# Fitting a minibinder to a Toprim domain

A tyrosine on one of the target's helices marked the site, with a valine and a phenylalanine close by and charged residues farther along the surface. The target was a Toprim domain-containing protein from Pseudidiomarina, and the binder was a 63-residue minibinder. All structures and effects on binding were computed, and none was measured.

Target sequence: MTDQAASLRAWAAKQERPNEIQDTVPATNADAAKRTVMVLDNTPAGSVKATENYTNVFTRWADQGRKWVGSPAQWQFVQVGPNHPELTDIAQQCRYWAIWIDNDLDGFKRAYTCLKALAATGQVKQVLALHEPIRSRRGLLSNLQQVAQNYFDLQLLVFSD

Starting binder: SRERLTPEQRAAALRAAMAFRRGGRRFIRENRRLAREDPEEFEWVARQYLINYLIYLDLYRNS

Computed backbone of the complex, before any changes:
């Protein structure tokens, strides 16, 4: 069993706390059982499909048989920028975190910025990597995992397709 | 973050940055044929070296 697999089970098994009210995200159609993932996403302005992209990743993982995902309908996503002025306060109240990693080379630099911002809060220990299937980027993903672990005390959880 | 890197971690970050810079320079020097024949792949690899260099340099400078 890999270290990442055990860590992912721990990430998915975290107990919901009474004071983990999701920050102001409208839960207009939310089921009380839904779990919210805060996604740091430093994609340039104009992306109108961000939430669809995050949902597609979870759907793909569910289709691959990853049991911790359960039903993708049990999850909702809230996009946050790395420069949000209340990021530390949000991190104190929200359990599940991810970063979005774009397919372009500058996307890894933007993802590094997101990791650094989460590390600066001191409140987050495990972060999911959300990305489209990327065969030619595996070395960069591994390097981000090493930086997160060795310099930020963060575990970046990465799944290959 | 108030947490600082140890002197050993800072030194390792600088060593990693310099290794990526050296590797990038070597890749560019040794792969001139690839640059002509498949410039997209050449640029992809060269920029990976650059991006890693910048990340580790940032870690070194901002620890």
């Amino acid at each position: 069993m890999t270290d990442q697999a055990a860590s992912l089970r721990a990430w998915a098994a975290k107990q919901e706390r009474p004071n983990e009210i999701q920050d102001t995200v409208p839960a207009t159609n939310a089921d009380a059982a839904k779990r919210t993932v805060m996604v740091l996403d430093n994609t340039p302005a104009g992306s109108v499909k961000a939430t669809e992209n995050y949902t597609n990743v979870f759907t793909r993982w569910a289709d691959q048989g990853r049991k911790w995902v359960g039903s993708p309908a049990q999850w909702q996503f809230v996009q946050v920028g790395p420069n949000h002025p209340e990021l530390t306060d949000i991190a104190q109240q929200c359990r599940y975190w991810a970063i979005w990693i774009d397919n372009d080379l500058d996307g890894f630099k933007r993802a590094y910025t997101c990791l650094k911002a989460l590390a600066a809060t001191g409140q987050v220990k495990q972060v999911l990597a959300l990305h489209e299937p990327i065969r030619s980027r595996r070395g960069l993903l591994s390097n981000l995992q090493q930086v997160a672990q060795n310099y930020f005390d963060l575990q970046l959880l990465v799944f290959s397709d | 973050s108030r947490e600082r890197l140890t002197p050993e971690q800072r030194a390792a970050a600088l060593r990693a940055a310099m290794a990526f810079r050296r590797g990038g320079r070597r890749f560019i020097r040794e792969n001139r044929r690839l640059a002509r024949e498949d410039p997209e792949e050449f640029e992809w690899v060269a920029r990976q070296y650059l991006i890693n260099y910048l990340i580790y340099l940032d870690l070194y400078r901002n620890s």

The binder's first helix and the loop before it met that tyrosine, Tyr151. Its third helix ran across the target's Leu105, Leu140, Asn143, Tyr112 and Val147. At each step, a script changed the best binder so far, called the reference, and the variant was compared with it.

## 1. Ile51Val, Tyr56Ser and Leu59Met

For Ile51Val, Tyr56Ser and Leu59Met together, the predicted call was much worse. The variant could not be placed reliably on the target. All three positions lay in helix 3, where Ile51 had touched the target's Leu105, Tyr56 had covered Val147 and Tyr151, and Leu59 had nestled among Tyr112, Val147, Tyr151 and Phe152. Losing the Tyr56 ring may have uncovered this hydrophobic patch, but that change was not isolated.

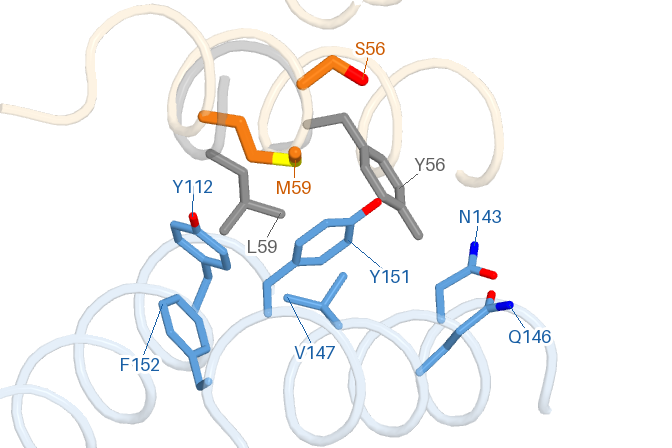
Leu59Met and Tyr56Ser near the target's Tyr112, Val147, Tyr151 and Phe152, with old side chains gray, new ones orange and target residues blue. In every panel, a dashed line is a polar contact in that particular model; the discussion ignores those that don't recur across predictions.

## 2. Glu43Phe

The Glu43Phe change seemed to do nothing to predicted binding. Neither side chain at this helix 3 position kept a steady contact with the target, so the ring apparently had nothing to bury itself against. A backbone hydrogen bond from the binder's Ala13 to the target's Tyr151 disappeared without evident cost.

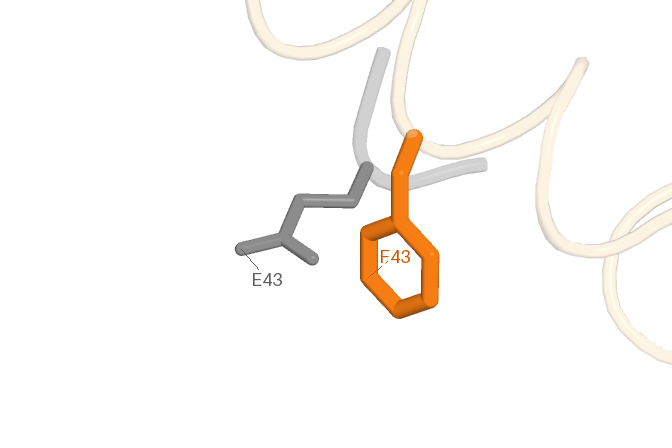
Glu43Phe, with no target residue near enough to draw.

## 3. Asn52Asp and Leu59Met

Carrying Asn52Asp and Leu59Met, the binder was predicted to be weaker than the reference. Asp52, in helix 3, kept asparagine's hydrogen bond to the target's Asn143 but brought a charge into the interface. Met59 kept leucine's partners except Phe152, and the binder's Trp44 lost its hydrogen bond to the target's Ser136 backbone. Either the new charge or a looser fit at position 59 could have been responsible.

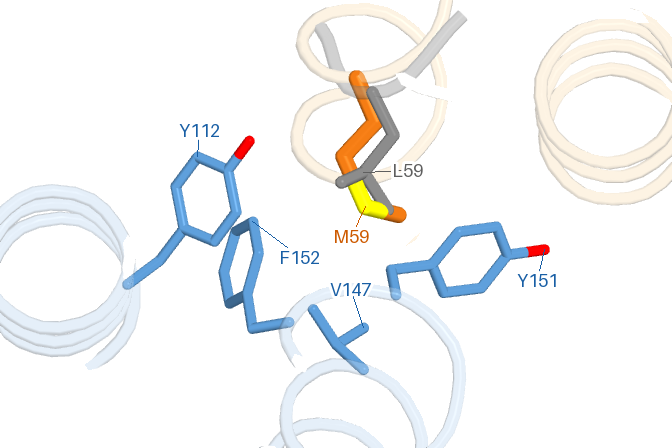
Leu59Met beside the target's Tyr112, Val147, Tyr151 and Phe152.

## 4. Leu5Ala, Arg47Ile and Ile55Asn

Leu5Ala, Arg47Ile and Ile55Asn were made together, and the outcome for predicted binding was a steep decline. No dependable arrangement of the complex emerged. Leu5, in the opening loop, had rested on the target's Tyr151. In helix 3, Arg47 had touched Leu105 and formed a salt bridge with Asp106, while Ile55 had lain against Tyr112 and Val147. Shortening the first, uncharging the second and making the third polar could each have contributed.

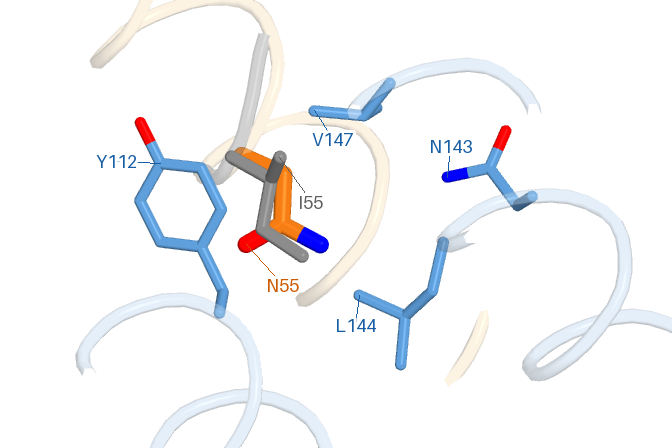
Ile55Asn, laid onto the earlier design's pose, near the target's Tyr112, Asn143, Leu144 and Val147.

## 5. Ile51Val and Leu59Val

The variant with Ile51Val and Leu59Val, modelled in complex with the target, seemed no different as a binder. Val51 kept the target's Leu105 and added Lys109 and Leu140, while Val59 held Tyr112 and Tyr151 but lost Val147 and Phe152. The binder's Trp44 exchanged its bond to Ser136 for contact with Asp104. Smaller hydrophobic residues were tolerated as a pair, perhaps because gains offset losses. The starting design remained the reference.

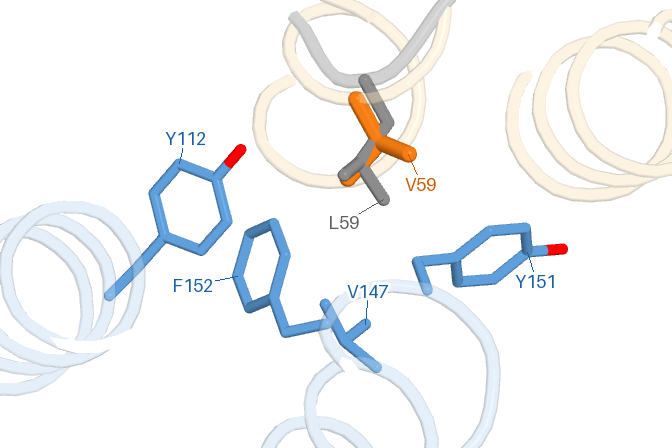
Leu59Val among the target's Tyr112, Val147, Tyr151 and Phe152.

## 6. Leu59Trp

On Leu59Trp, the computed call was far worse. The complex no longer settled into a trustworthy pose. Leucine had fitted among the target's Tyr112, Val147, Tyr151 and Phe152, and valine had been accepted there in step 5. Tryptophan's rigid double ring was probably too large for the space, however hydrophobic it was.

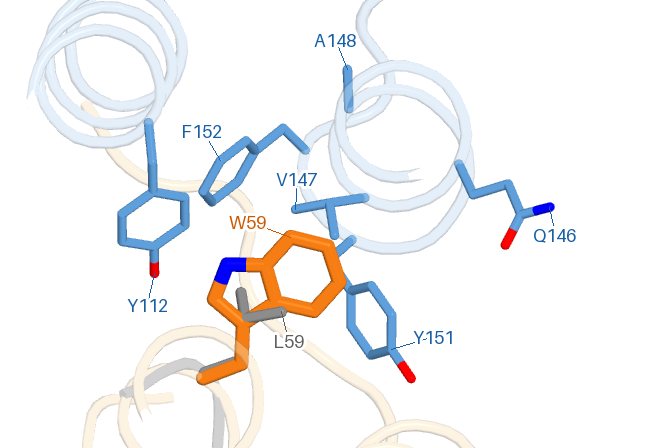
Leu59Trp, laid onto the earlier design's pose, near the target's Tyr112, Val147, Tyr151 and Phe152.

## 7. Ala13Met

The Ala13Met change seemed to hurt predicted binding, and the binder's placement became uncertain. Ala13, in helix 1, had lain against the target's Tyr151 and hydrogen-bonded to it through its own backbone. Such a close approach leaves little room for a side chain, so methionine may have pushed the helix away.

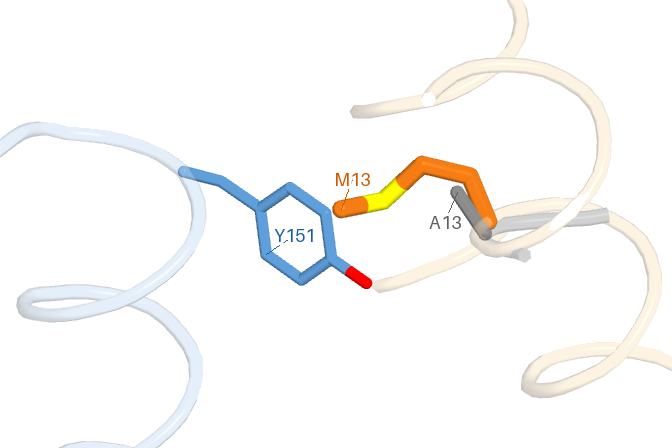
Ala13Met beside the target's Tyr151.

## 8. Ala13Tyr

With Ala13Tyr, the binder was expected to be much weaker than the reference. Again there was no reliable pose from which to read new contacts. A ring might in principle stack on the target's Tyr151, but alanine's tight fit suggested crowding instead. Tyrosine is bulkier and less flexible than methionine, consistent with its larger penalty.

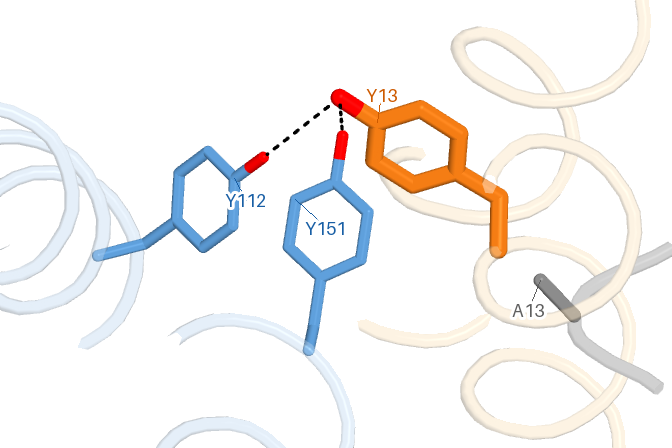
Ala13Tyr near the target's Tyr112 and Tyr151.

## 9. Gln9Thr, Gln48Val and Asp58Glu

The binder received Gln9Thr, Gln48Val and Asp58Glu, and predicted binding fell sharply. Its position on the target was left unresolved. Gln9, in helix 1, had hydrogen-bonded to the target's Asn150 backbone. In helix 3, Gln48 had touched Leu140, and Asp58 had hydrogen-bonded to Tyr112 and paired with Lys116. Threonine and valine are shorter and less suited to helices than glutamine, while glutamate holds its charge farther out than aspartate. Their effects could not be separated.

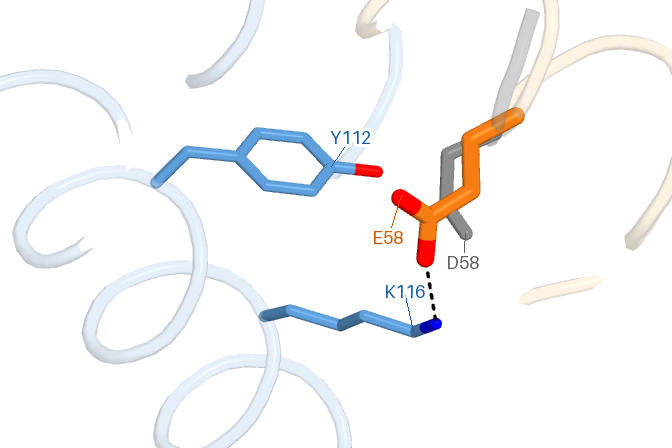
Asp58Glu near the target's Tyr112 and Lys116.

## 10. Ala13Glu, Gln48Gly and Leu59Asp

Modelled with the target, the variant carrying Ala13Glu, Gln48Gly and Leu59Asp appeared to be a far weaker binder. It found no convincing pose. Charges had replaced the alanine against the target's Tyr151 and the leucine in its aromatic cluster, where shedding water would be costly. Glycine also removed the side chain that had met Leu140. Any of these could have mattered.

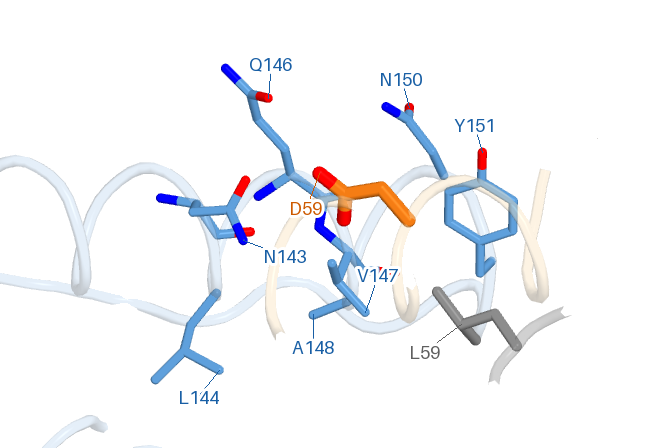
Leu59Asp, laid onto the earlier design's pose, near the target's Asn143, Val147, Asn150 and Tyr151.

## 11. Leu5Met

For Leu5Met, the predicted call was no real difference. Methionine leaned on the target's Tyr151 as leucine had, suggesting that this loop position accepted either similarly sized hydrophobic side chain. The binder's Trp44 again lost its bond to Ser136 without an apparent penalty. The starting design was still the reference.

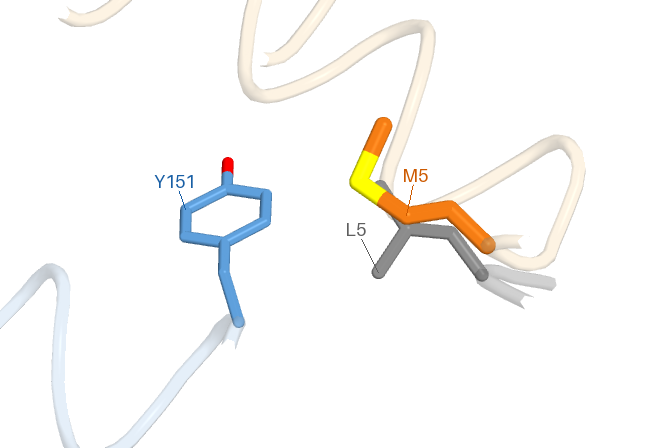
Leu5Met against the target's Tyr151.

## 12. Asn52Met

The Asn52Met change seemed to help predicted binding. Methionine gave up the hydrogen bond to the target's Asn143, yet stayed against that residue and reached Leu140. The binder's Trp44 also picked up contact with Asp104. Covering hydrophobic surface was probably worth more here than a polar bond that water could replace. This variant became the reference.

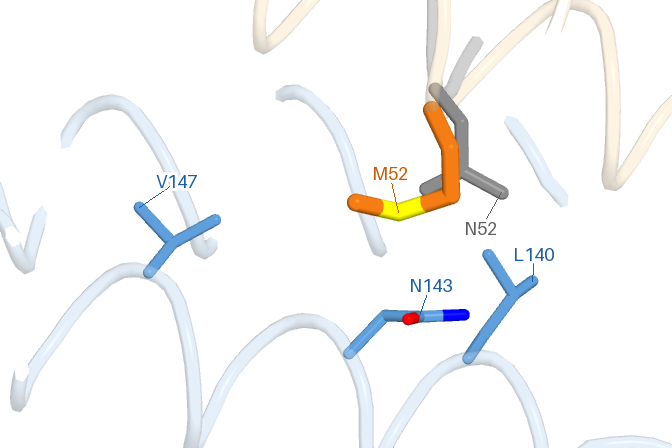
Asn52Met near the target's Leu140, Asn143 and Val147.

## 13. Gln9Lys, Met52Thr and Asp58Asn

Carrying Gln9Lys, Met52Thr and Asp58Asn, the binder was predicted to be far weaker than the reference. Lys9 only grazed the target's Asn150 and Tyr151, where glutamine had made a backbone hydrogen bond and a close contact. Thr52 hydrogen-bonded to Asn143 but no longer reached Leu140. Asn58 kept its bond to Tyr112 but, being neutral, lost the Lys116 salt bridge. The cost may have been shared among these losses.

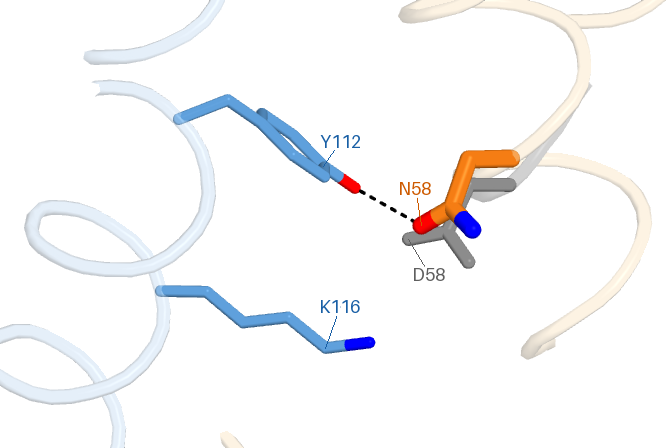
Asp58Asn beside the target's Tyr112 and Lys116.

## 14. Ala12Ser and Gln48Glu

Ala12Ser and Gln48Glu were introduced, and the outcome for predicted binding was an improvement. In helix 1, Ala12 had only brushed the target's Tyr151, whereas serine's small hydroxyl formed a hydrogen bond to it. Glu48 lay against Leu140 as glutamine had. The new bond offered a plausible explanation, though neither change was tested alone. Both entered the reference, joining Met52.

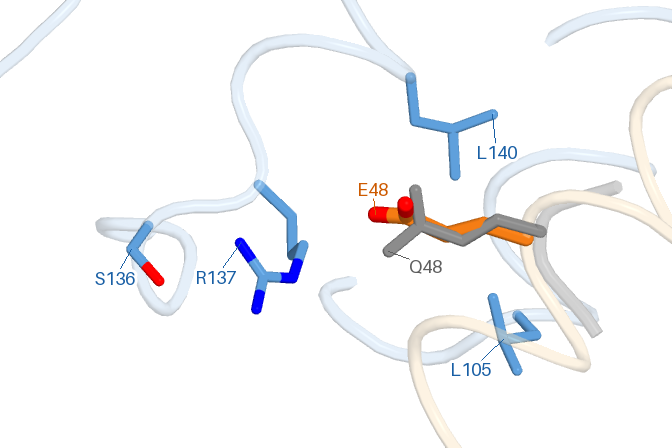
Gln48Glu near the target's Leu105, Ser136, Arg137 and Leu140.

## 15. Glu48Tyr

In the modelled complex, the Glu48Tyr variant seemed to bind about as well as the reference. Tyrosine kept the target's Leu140 and added a hydrogen bond to Asn143. The binder's Arg47 regained a salt bridge to Asp106 that had lapsed, and Trp44 traded Asp104 for Leu140, while Met52 lost Leu140. The ring may have redistributed contacts more than it improved the fit. Glu48 stayed in the reference.

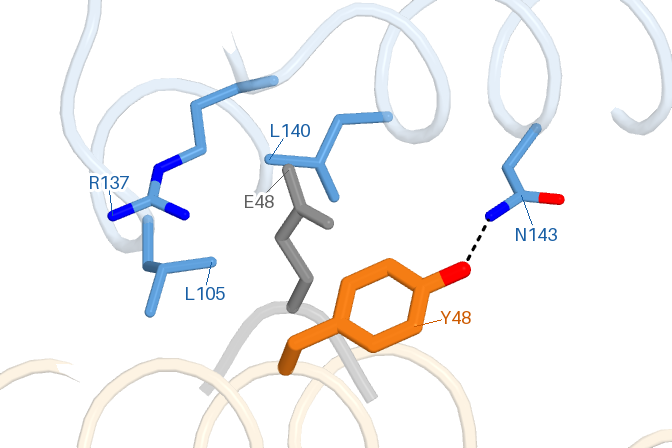
Glu48Tyr near the target's Leu105, Arg137, Leu140 and Asn143.

## 16. Arg47Gln, Met52Asn and Asp58Lys

For Arg47Gln, Met52Asn and Asp58Lys, the computed call was much worse. The binder shifted on the target. Gln47 still touched the target's Leu105, but Asn52 left Leu140 and Asn143 and merely skimmed Phe108 and Lys109. Lys58 held neither Tyr112 nor Lys116, whose like charge may have repelled it. The binder's Gln9 lost its contacts, and Ser12 moved its hydrogen bond from Tyr151 to the Asn150 backbone. No single change could be blamed.

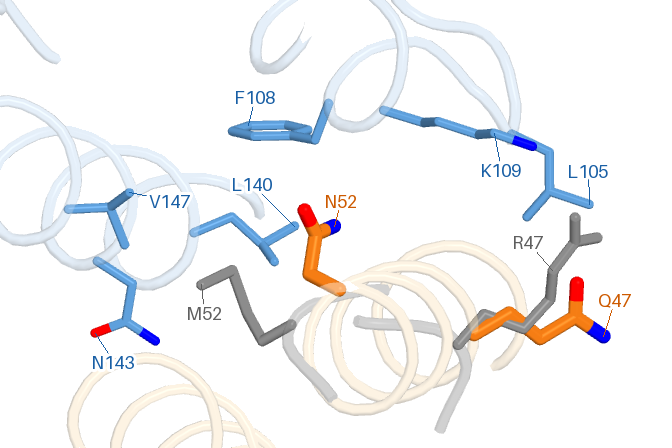
Met52Asn and Arg47Gln near the target's Leu105, Phe108, Lys109, Leu140 and Asn143.

## 17. Arg47Lys, Glu48Tyr and Asn62Ser

The Arg47Lys, Glu48Tyr and Asn62Ser changes together seemed to help predicted binding. Lys47 kept the target's Leu105 and formed the Asp106 salt bridge missing from the reference. Tyr48 spanned Leu105 and Leu140 and hydrogen-bonded to Asn143. At the end of helix 3, Ser62 bonded to Lys116, where asparagine had made no lasting contact.

Elsewhere in the binder, Trp44 traded Asp104 for Leu140, Ile51 lost Leu105, and Met52 lost Leu140. Since Tyr48 alone had been neutral, the gain presumably needed Lys47, Ser62 or the combination. All three entered the reference.

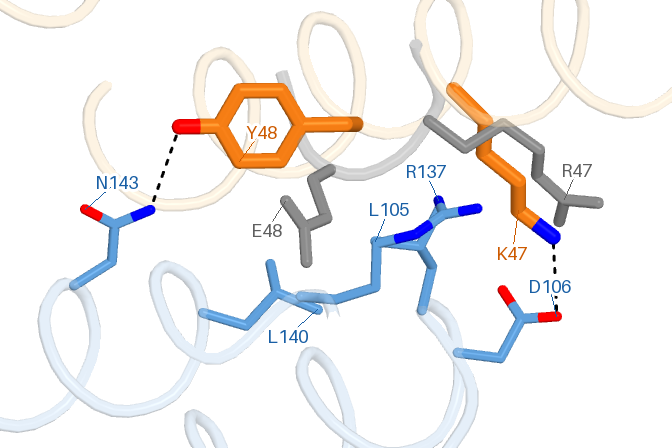
Glu48Tyr and Arg47Lys near the target's Leu105, Asp106, Arg137, Leu140 and Asn143.

## 18. Thr6Ser

With Thr6Ser, the binder was expected to be no different from the reference. Neither residue at this loop position touched the target steadily, and removing a methyl group there apparently mattered little. Thr6 was retained.

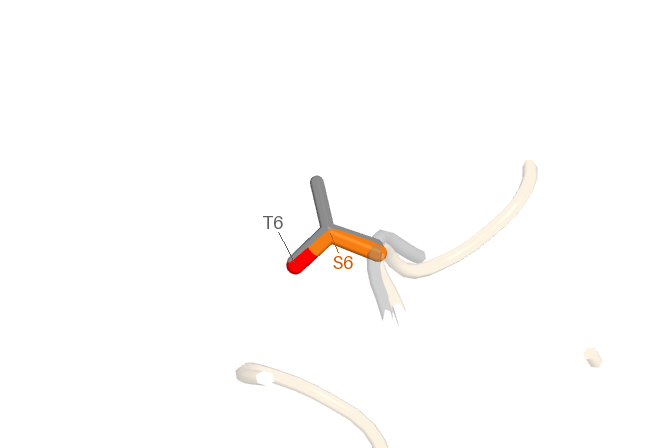
Thr6Ser, with no target residue within drawing distance.

## What the target favored

The best design was the one from step 17, which differed from the start by Ala12Ser, Arg47Lys, Gln48Tyr, Asn52Met and Asn62Ser. Its interface was modelled with confidence, and its predicted binding was far better than the starting binder's.

Final binder: SRERLTPEQRASALRAAMAFRRGGRRFIRENRRLAREDPEEFEWVAKYYLIMYLIYLDLYRSS

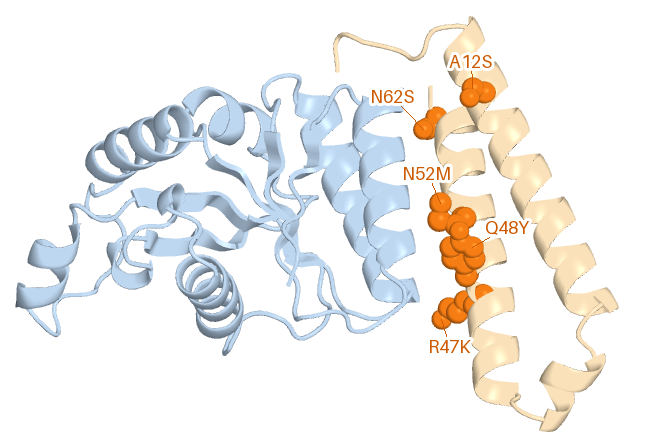
The whole final complex, with the target pale blue, the binder pale orange and side chains that differ from the start as orange spheres.

Around the target's Tyr151, the predictions favored a close fit: leucine or methionine at binder position 5, hydrogen bonds from Gln9 and Ser12, and a small alanine at 13. Ile55, Tyr56 and Leu59 covered the hydrophobic patch of Tyr112, Val147, Tyr151 and Phe152, with position 59 apparently suiting a modest, branched side chain.

Around the target's Leu105, Leu140 and Asn143, the favored binder carried Trp44, Tyr48 and a hydrophobic methionine at 52. At the margins, its Glu41 paired with the target's Arg137, Lys47 with Asp106, and Asp58 with Lys116, which Ser62 also bonded.

The predictions argued most directly against bulk at positions 13 and 59. With less certainty, because the changes came in groups, they also disfavored polar or charged replacements at 52, 55, 56 and 59, and the loss of Gln9 or Asp58.